# Side-chain chemistry at a nanobody interface

The target was a bacterial protein, molybdopterin-guanine dinucleotide biosynthesis protein A, or possibly one domain of it.

Target sequence: MSHKICRVVSFEKVAPFTLRVRFDDDTVQVIDFRTVLAGELYGPLQDASLFDQVRIDPEVHTLVWPNGADFDPAILHDWPESGEALKGLAKNWTSPHPETQRASR

Starting nanobody sequence: EVQLVESGGGLVQPGGSLTLSCAASGSTFSDYTMAWYRQAPGKKRELVAGIVPNGYAFYMDSVKGRFTISRDNAKNSVYLQMNSLRAEDTAVYYCAAIDVSPGTRELYWGQGTLVTVSS

Predicted starting complex, target first:
Amino acid sequence: MSHKICRVVSFEKVAPFTLRVRFDDDTVQVIDFRTVLAGELYGPLQDASLFDQVRIDPEVHTLVWPNGADFDPAILHDWPESGEALKGLAKNWTSPHPETQRASR
Amino acid sequence: EVQLVESGGGLVQPGGSLTLSCAASGSTFSDYTMAWYRQAPGKKRELVAGIVPNGYAFYMDSVKGRFTISRDNAKNSVYLQMNSLRAEDTAVYYCAAIDVSPGTRELYWGQGTLVTVSS
């Protein structure tokens, strides 16, 4: 009887770097992305002209940017909880530590 | 998979100009977003400029008006024209190819070319 729906259906820009996102379960989230735009993949989205080219990927049903950045739709859907966790990761990405566990031999 | 070969790096005086080139191998070049990143010693690698498959170009703020990215899909090549160079532009410059096809997220890097801006 219950089912989980985490597909992005539509979005609109409501402020710089801020999208109102609608899901197929009628959930609506207003997401300010500025706090998570860090690192090699997401940092370039701090360019508003690039950020504004966001689209919905028709195969995975989530937001994607032309540089390949995207989000798990469940992360977007549950943004009040997941956004706090991603703020922590974004801080780590602005001061990244090298992956030193790879075997060099 | 795609292979990327950068060229055009070198030593240049402040205020000078330099053109970087990146040749890509592969029949899907026209599907990629192409980008230039740079990394100065002791700093994080950062975006410089990119160009999406439809030709829209984007730049970091510090290079807008000085750098121009372009692509030639017939030659599988992307270019970075750098004008009004400054000492802070000194870095290794990396070409990157980003596959943004539906359901696909792949990123490829070149080996880099050194640009040194010095008197």
């Amino acid at each position: 009887m219950s089912h989980k729906i985490c597909r992005v259906v539509s979005f609109e820009k409501v402020a710089p770097f801020t999208l109102r996102v609608r899901f197929d379960d009628d959930t609506v989230q207003v997401i300010d992305f500025r706090t998570v735009l860090a690192g090699e993949l997401y940092g370039p989205l701090q360019d508003a002209s690039l950020f504004d080219q966001v689209r919905i990927d028709p195969e995975v049903h989530t937001l994607v940017w032309p540089n390949g950045a995207d989000f798990d739709p469940a992360i977007l859907h549950d943004w009040p909880e997941s956004g706090e966790a991603l703020k922590g990761l974004a801080k780590n990405w602005t001061s990244p530590h090298p992956e030193t566990q790879r075997a060099s031999r | 998979e795609v292979q990327l070969v950068e060229s055009g790096g070198g030593l240049v005086q402040p205020g000078g100009s330099l053109t970087l080139s990146c040749a890509a191998s592969g029949s899907t070049f026209s599907d990629y977003t192409m980008a230039w990143y740079r990394q100065a010693p002791g700093k994080k690698r950062e975006l410089v400029a990119g160009i999406v498959p439809n030709g829209y170009a984007f730049y970091m703020d510090s290079v807008k008006g000085r750098f121009t990215i372009s692509r030639d899909n017939a030659k599988n090549s992307v270019y970075l024209q750098m004008n009004s160079l400054r000492a802070e532009d000194t870095a290794v410059y990396y070409c990157a190819a980003i596959d943004v096809s539906p359901g696909t997220r792949e990123l490829y890097w070149g080996q880099g070319t050194l640009v040194t801006v010095s008197s």

The site comprised a helical patch (Pro44, Ser49, Leu50, Gln53), strand residues (Arg55, Asp57, Val64) and loops bearing Asp47, Pro58, Glu59, Pro66, Asn67 and Asp70, among others. Numbering is sequential along each chain and follows no antibody scheme. All structures and effects came from comparing computer predictions, with nothing measured. Each mutant was made from the running best, initially the starting nanobody.

1. The first mutant combined Tyr56→Asp in CDR2 with Ile98→Val in CDR3. The tyrosine had hydrogen-bonded to target Ser49 and touched Gln53, while the isoleucine had rested against target Asn67. The mutant ranked lower and could not be placed reliably on the target. Both side chains became smaller, so lost packing was a plausible cause.

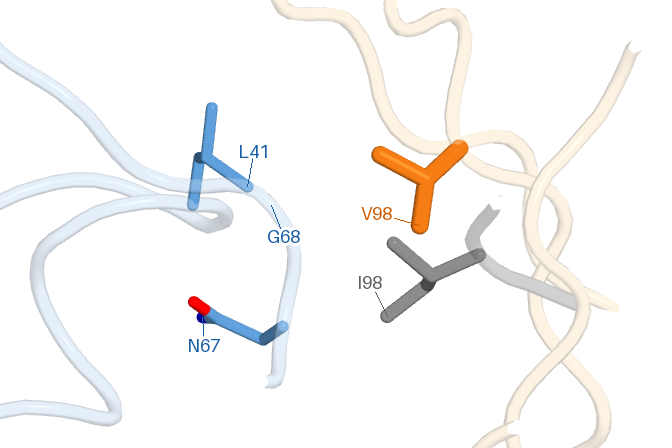
Ile98→Val near target Leu41, Asn67 and Gly68, with the old side chain gray, the new one orange and target residues blue. Each close-up shows one of several predicted models, with close polar atoms joined by dashes; the description keeps to bonds found in a majority of the models.

2. Phe58→Tyr altered a CDR2 ring lying against target Leu50, and Tyr108→Gly removed a CDR3 ring with no lasting contact. Predicted affinity rose, making this the running best. Tyr58 touched target Pro44 as well as Leu50, while Gly108 found no steady partner. Binder Asn54 gained a hydrogen bond to target Gln53, and binder Tyr56 gained packing against target Asp47 and Leu50. CDR2 may have settled more snugly, though neither mutation was tested alone.

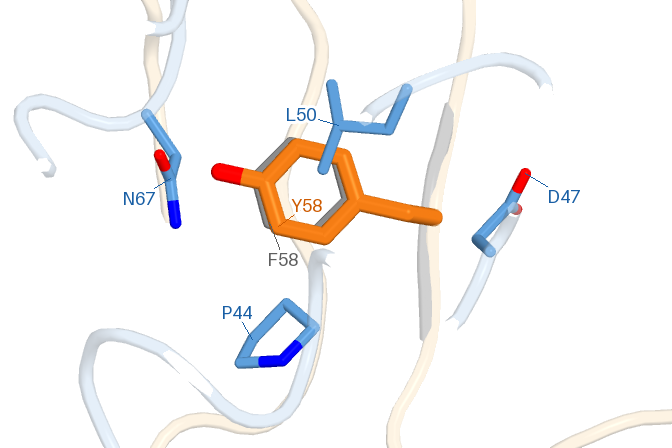
Phe58→Tyr near target Pro44 and Leu50, with the old binder superimposed on the new pose.

3. Tyr56→Asn was paired with Arg105→Glu. The tyrosine had hydrogen-bonded to target Asp47 and covered Ser49 and Leu50; the arginine had touched target Val64 and Gly68 and formed a salt bridge with Asp70. The pair was predicted to be severely damaging. No dependable pose emerged, but losing a ring and placing a carboxylate near an aspartate were both likely costs.

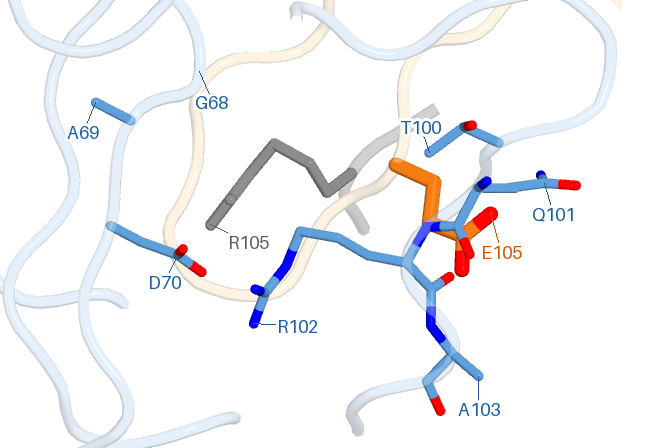
Binder Arg105→Glu, overlaid on the earlier pose near target Gly68 and Asp70.

4. Ile98→Thr and Pro102→Gly changed CDR3 residues that had met target Asn67 and the Pro58–Glu59 segment, respectively. Predicted affinity fell sharply, and the binding geometry became uncertain. Threonine offered less nonpolar surface, and glycine may have loosened a loop that proline had restrained.

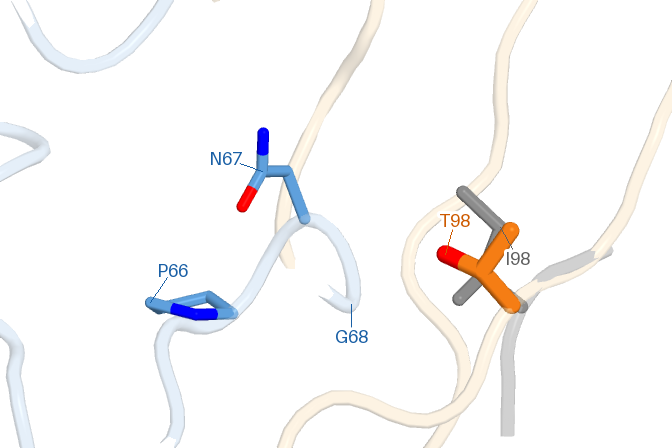
Ile98→Thr beside target Pro66, Asn67 and Gly68, shown on the earlier pose.

5. Val52→Tyr and Leu107→Ala replaced side chains resting on target Pro66 and Pro96, respectively. This mutant ranked far lower, with no trustworthy placement. The tyrosine may have crowded a space suited to valine, while alanine probably reached less of the target.

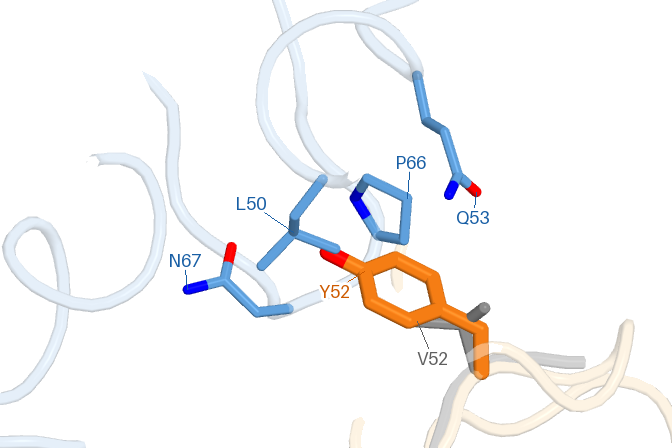
Val52→Tyr, superimposed on the earlier pose among target Leu50, Gln53 and Pro66.

6. Thr104→Val changed a residue that had grazed target Asp57, and Arg105→Gly removed the side chain contacting target Val64, Gly68 and Asp70. Together they were predicted to diminish binding greatly. New contacts could not be assigned, but glycine could supply neither arginine's charge nor its packing, which probably contributed.

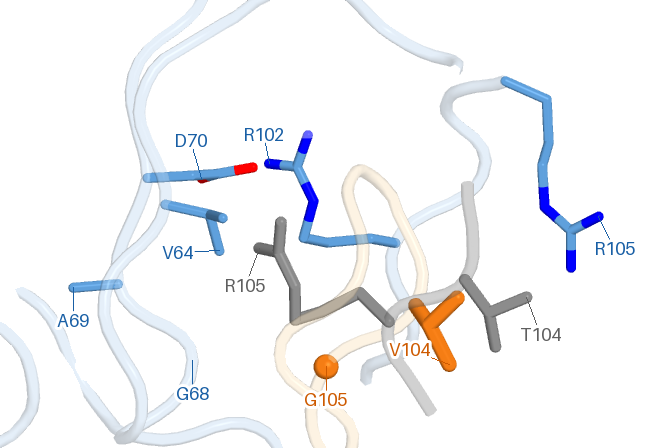
Binder Arg105→Gly and Thr104→Val on the earlier pose, near target Val64, Gly68 and Asp70.

7. Val100→Leu enlarged a residue lying against target Pro66, while Leu107→Lys put a charge where leucine had met target Pro96. Predicted affinity dropped steeply, leaving the pose unresolved. Crowding at position 100 or poorer packing at 107 could have been responsible.

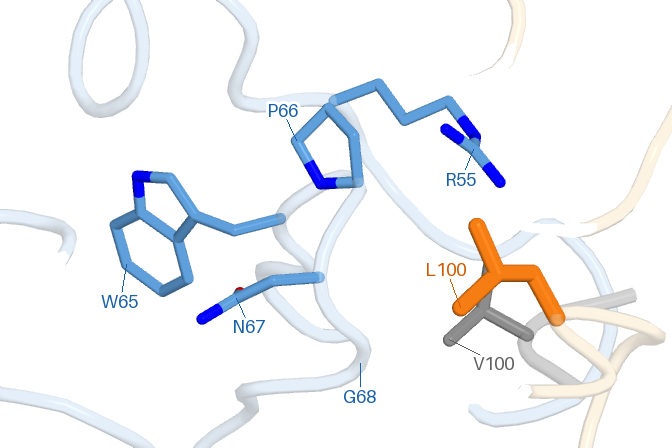
Val100→Leu with target Arg55, Trp65 and Pro66.

8. Tyr58→Leu replaced the ring spanning target Pro44 and Leu50, and Glu106→Lys reversed a charge that had no steady partner. The combination ranked much lower and lacked a reliable pose. Leucine may have fitted less well than a flat ring, although the charge reversal could also have mattered.

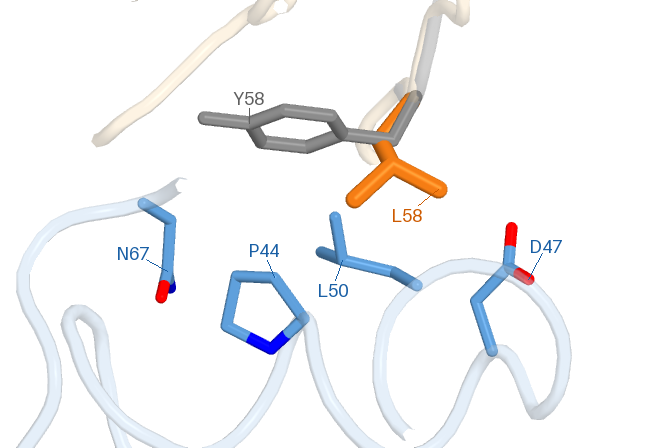
Tyr58→Leu, overlaid on the earlier pose beside target Pro44 and Leu50.

9. Pro102→Leu and Arg105→Leu altered the contacts with target Pro58 and Glu59 and with target Val64, Gly68 and Asp70, respectively. A large loss of binding was predicted, and no clear arrangement emerged. Nonpolar bulk apparently could not replace proline's rigidity, arginine's charge, or both.

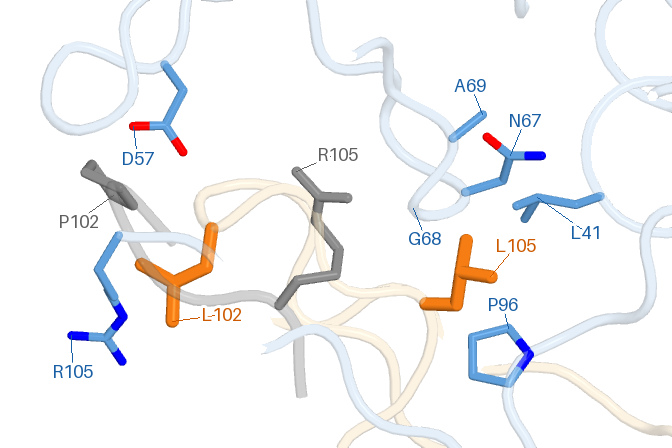
Binder Arg105→Leu and Pro102→Leu on the earlier pose, near target Asp57, Asn67 and Gly68.

10. Gly55→Asp added a side chain at a CDR2 position without persistent contacts, and Leu107→Arg replaced the leucine against target Pro96. The pair was predicted to boost binding and joined the running best. Arg107 hydrogen-bonded to the backbone of target Asn67, whereas Asp55 made no steady contact. Arginine's long reach and hydrogen-bond donors offered a possible explanation. Lysine had fared differently here, but it had a smaller charged group and a different companion mutation.

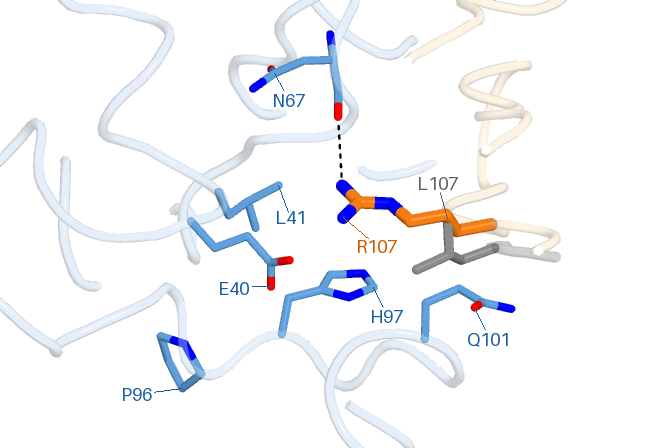
Leu107→Arg among target Glu40, Asn67 and Pro96.

11. Thr104→Ile changed the residue brushing target Asp57, and Gly108→Tyr restored the starting ring at a position with no regular partner. The mutant ranked higher and became the running best. Ile104 still only brushed Asp57, and Tyr108 made no lasting contact, so the contacts did not explain the gain.

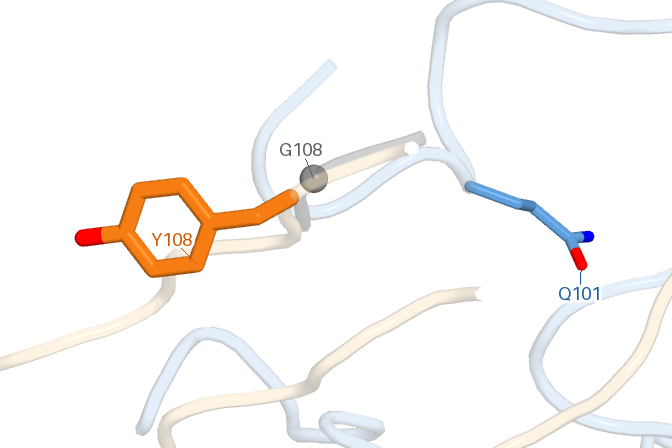
Gly108→Tyr shown with target Gln101.

12. Tyr56→Asn removed the ring against target Asp47, Ser49 and Leu50, while Pro102→Arg replaced the proline against target Pro58 and Glu59. Predicted affinity fell greatly, and the interface could not be modelled with confidence. Any attraction between arginine and the nearby acids seemingly failed to offset the loss of the two rings.

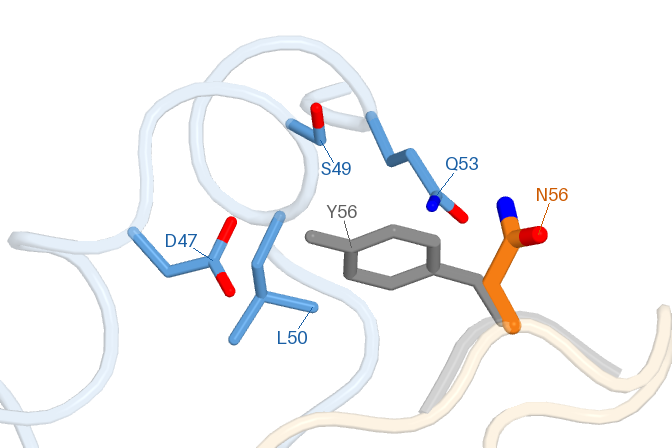
Tyr56→Asn, superimposed on the earlier pose near target Asp47, Ser49 and Leu50.

13. Thr33→Asn in CDR1 accompanied Tyr56→Asn. The threonine had hydrogen-bonded to the backbone of target Pro66, and the tyrosine to target Asp47. This pairing was predicted to be highly damaging and gave no settled pose. Although asparagine can form hydrogen bonds, its geometry may have suited neither position.

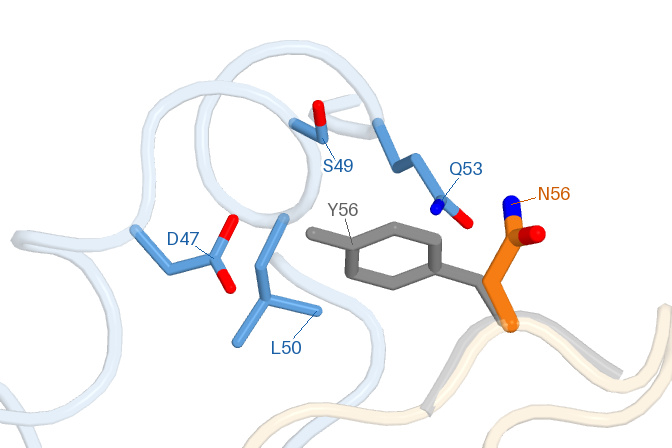
Tyr56→Asn on the earlier pose, with target Asp47, Ser49 and Gln53.

14. Val52→Asn made a residue touching target Pro66 polar, and Pro102→Tyr enlarged the one beside target Pro58 and Glu59. The mutant ranked far below the running best. Its placement was uncertain, but a weakened nonpolar contact or a reshaped CDR3 could have accounted for the drop.

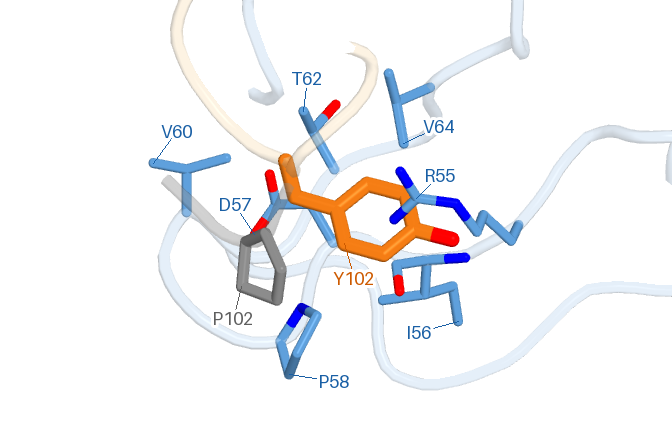
Pro102→Tyr, overlaid on the earlier pose near target Arg55, Asp57 and Pro58.

15. Arg105→Lys came with Glu106→Met. In the running best, the arginine had formed salt bridges with target Asp57 and Asp70 and touched Val64, while the glutamate had skimmed target Ser104. Predicted affinity fell. Lys105 engaged only Asp70, and Met106 had no stable partner. Binder Val100 also lost its contact with target Val64, and binder Arg107 its hydrogen bond to target Asn67. This suggested that charge alone was insufficient, and that arginine's broad guanidinium group helped span the two aspartates.

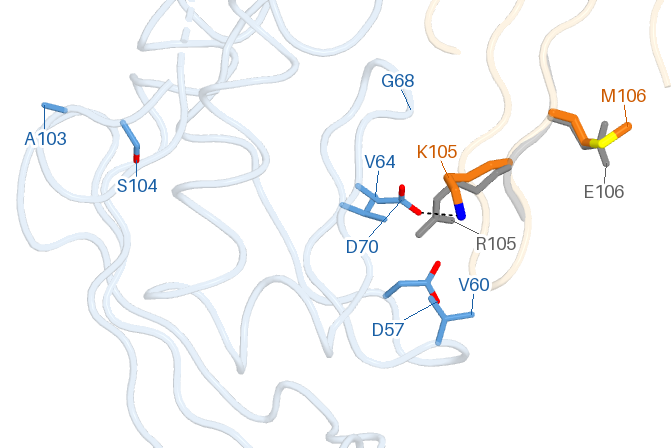
Binder Arg105→Lys and Glu106→Met with target Asp57, Val64, Asp70 and Ser104.

16. Tyr58→Leu and Ile98→Asn replaced the ring on target Pro44 and Leu50 and the aliphatic side chain on target Asn67. They were predicted to diminish binding severely. No convincing pose was obtained, though poorer packing at either position was a reasonable inference.

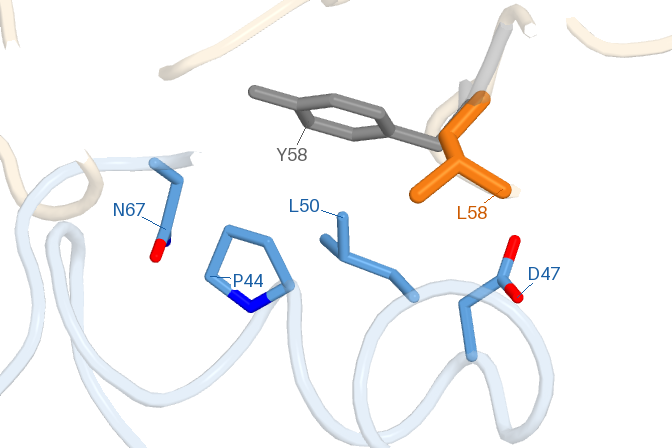
Tyr58→Leu near target Pro44, Asp47 and Leu50, shown on the earlier pose.

17. Tyr58→Met altered the same contact with target Pro44 and Leu50. Its companion, Val100→Ser, changed a residue that had touched target Val64 and Pro66 and hydrogen-bonded through its own backbone to target Arg55. The mutant ranked much lower, with its contacts undetermined. Flexible methionine may have been a poor substitute for a ring, and serine too polar for valine's surroundings.

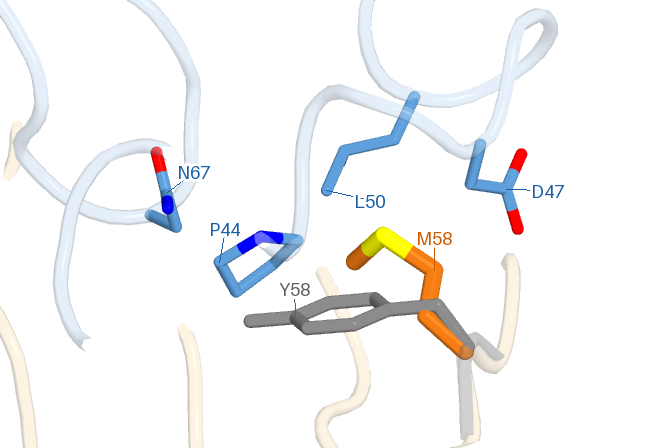
Tyr58→Met, superimposed on the earlier pose beside target Pro44 and Leu50.

18. Tyr58→Arg put a charge at the contact with target Pro44 and Leu50, while Gly103→Gln added a side chain where the binder's backbone had hydrogen-bonded to target Asp57. Predicted affinity plunged, and the pose was indeterminate. Arginine may have suited the nonpolar patch poorly, or glutamine may have distorted the loop.

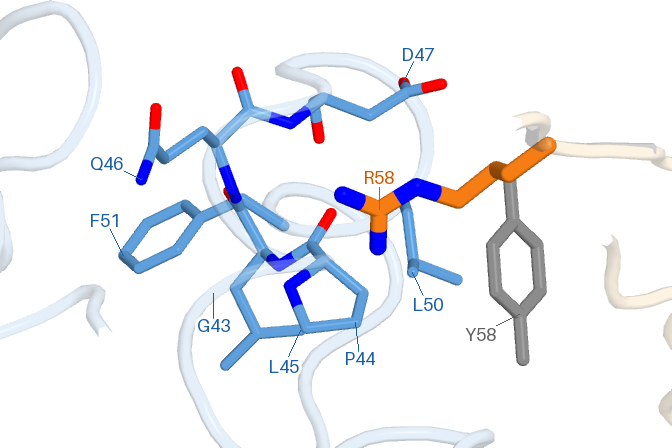
Tyr58→Arg on the earlier pose, among target Pro44, Asp47 and Leu50.

19. Ile98→Pro replaced the residue against target Asn67, and Val100→Ala trimmed the one against target Val64 and Pro66. The mutations were predicted to be strongly damaging, and no reliable complex resulted. Proline may have bent the CDR3 backbone, while alanine probably left space unfilled.

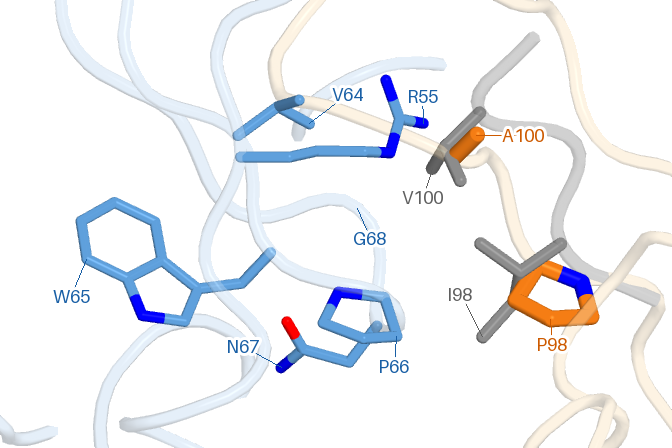
Val100→Ala and Ile98→Pro, overlaid on the earlier pose near target Val64, Pro66 and Asn67.

The best design overall was mutant 11, which ranked far higher than the start and had a confidently predicted interface. It carried Gly55→Asp, Phe58→Tyr, Thr104→Ile and Leu107→Arg, with position 108 back to tyrosine.

Final sequence: EVQLVESGGGLVQPGGSLTLSCAASGSTFSDYTMAWYRQAPGKKRELVAGIVPNDYAYYMDSVKGRFTISRDNAKNSVYLQMNSLRAEDTAVYYCAAIDVSPGIRERYWGQGTLVTVSS

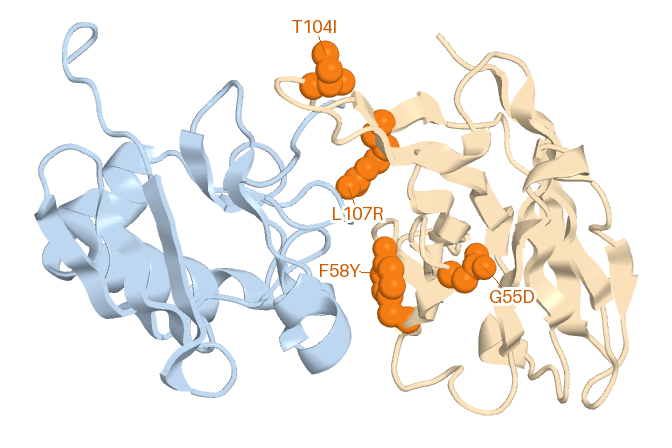
The final complex, with the target pale blue, the binder pale orange and side chains differing from the start as orange spheres.

Because mutations came in pairs, the preferences of individual positions remained inferences. Against the target's helical patch, the predictions favored tyrosines at binder positions 56 and 58, the first hydrogen-bonding to target Asp47 and the second spanning Pro44 and Leu50. Around target Val64, Pro66 and Asn67, they favored the binder's branched, nonpolar Val52, Ile98 and Val100, with Thr33 bonding to the target backbone.

Along the acidic part of the site, the predictions favored a rigid Pro102, an unencumbered Gly103 and an Arg105 in the binder, the last bridging target Asp57 and Asp70. Binder Arg107 added a hydrogen bond to the backbone of target Asn67, while positions 55, 104 and 108 accepted changes with little direct contact. The predictions disfavored combinations that removed the CDR2 rings, resized the nonpolar core residues or made them polar, altered the Pro102–Gly103 segment, or replaced binder Arg105, even with lysine.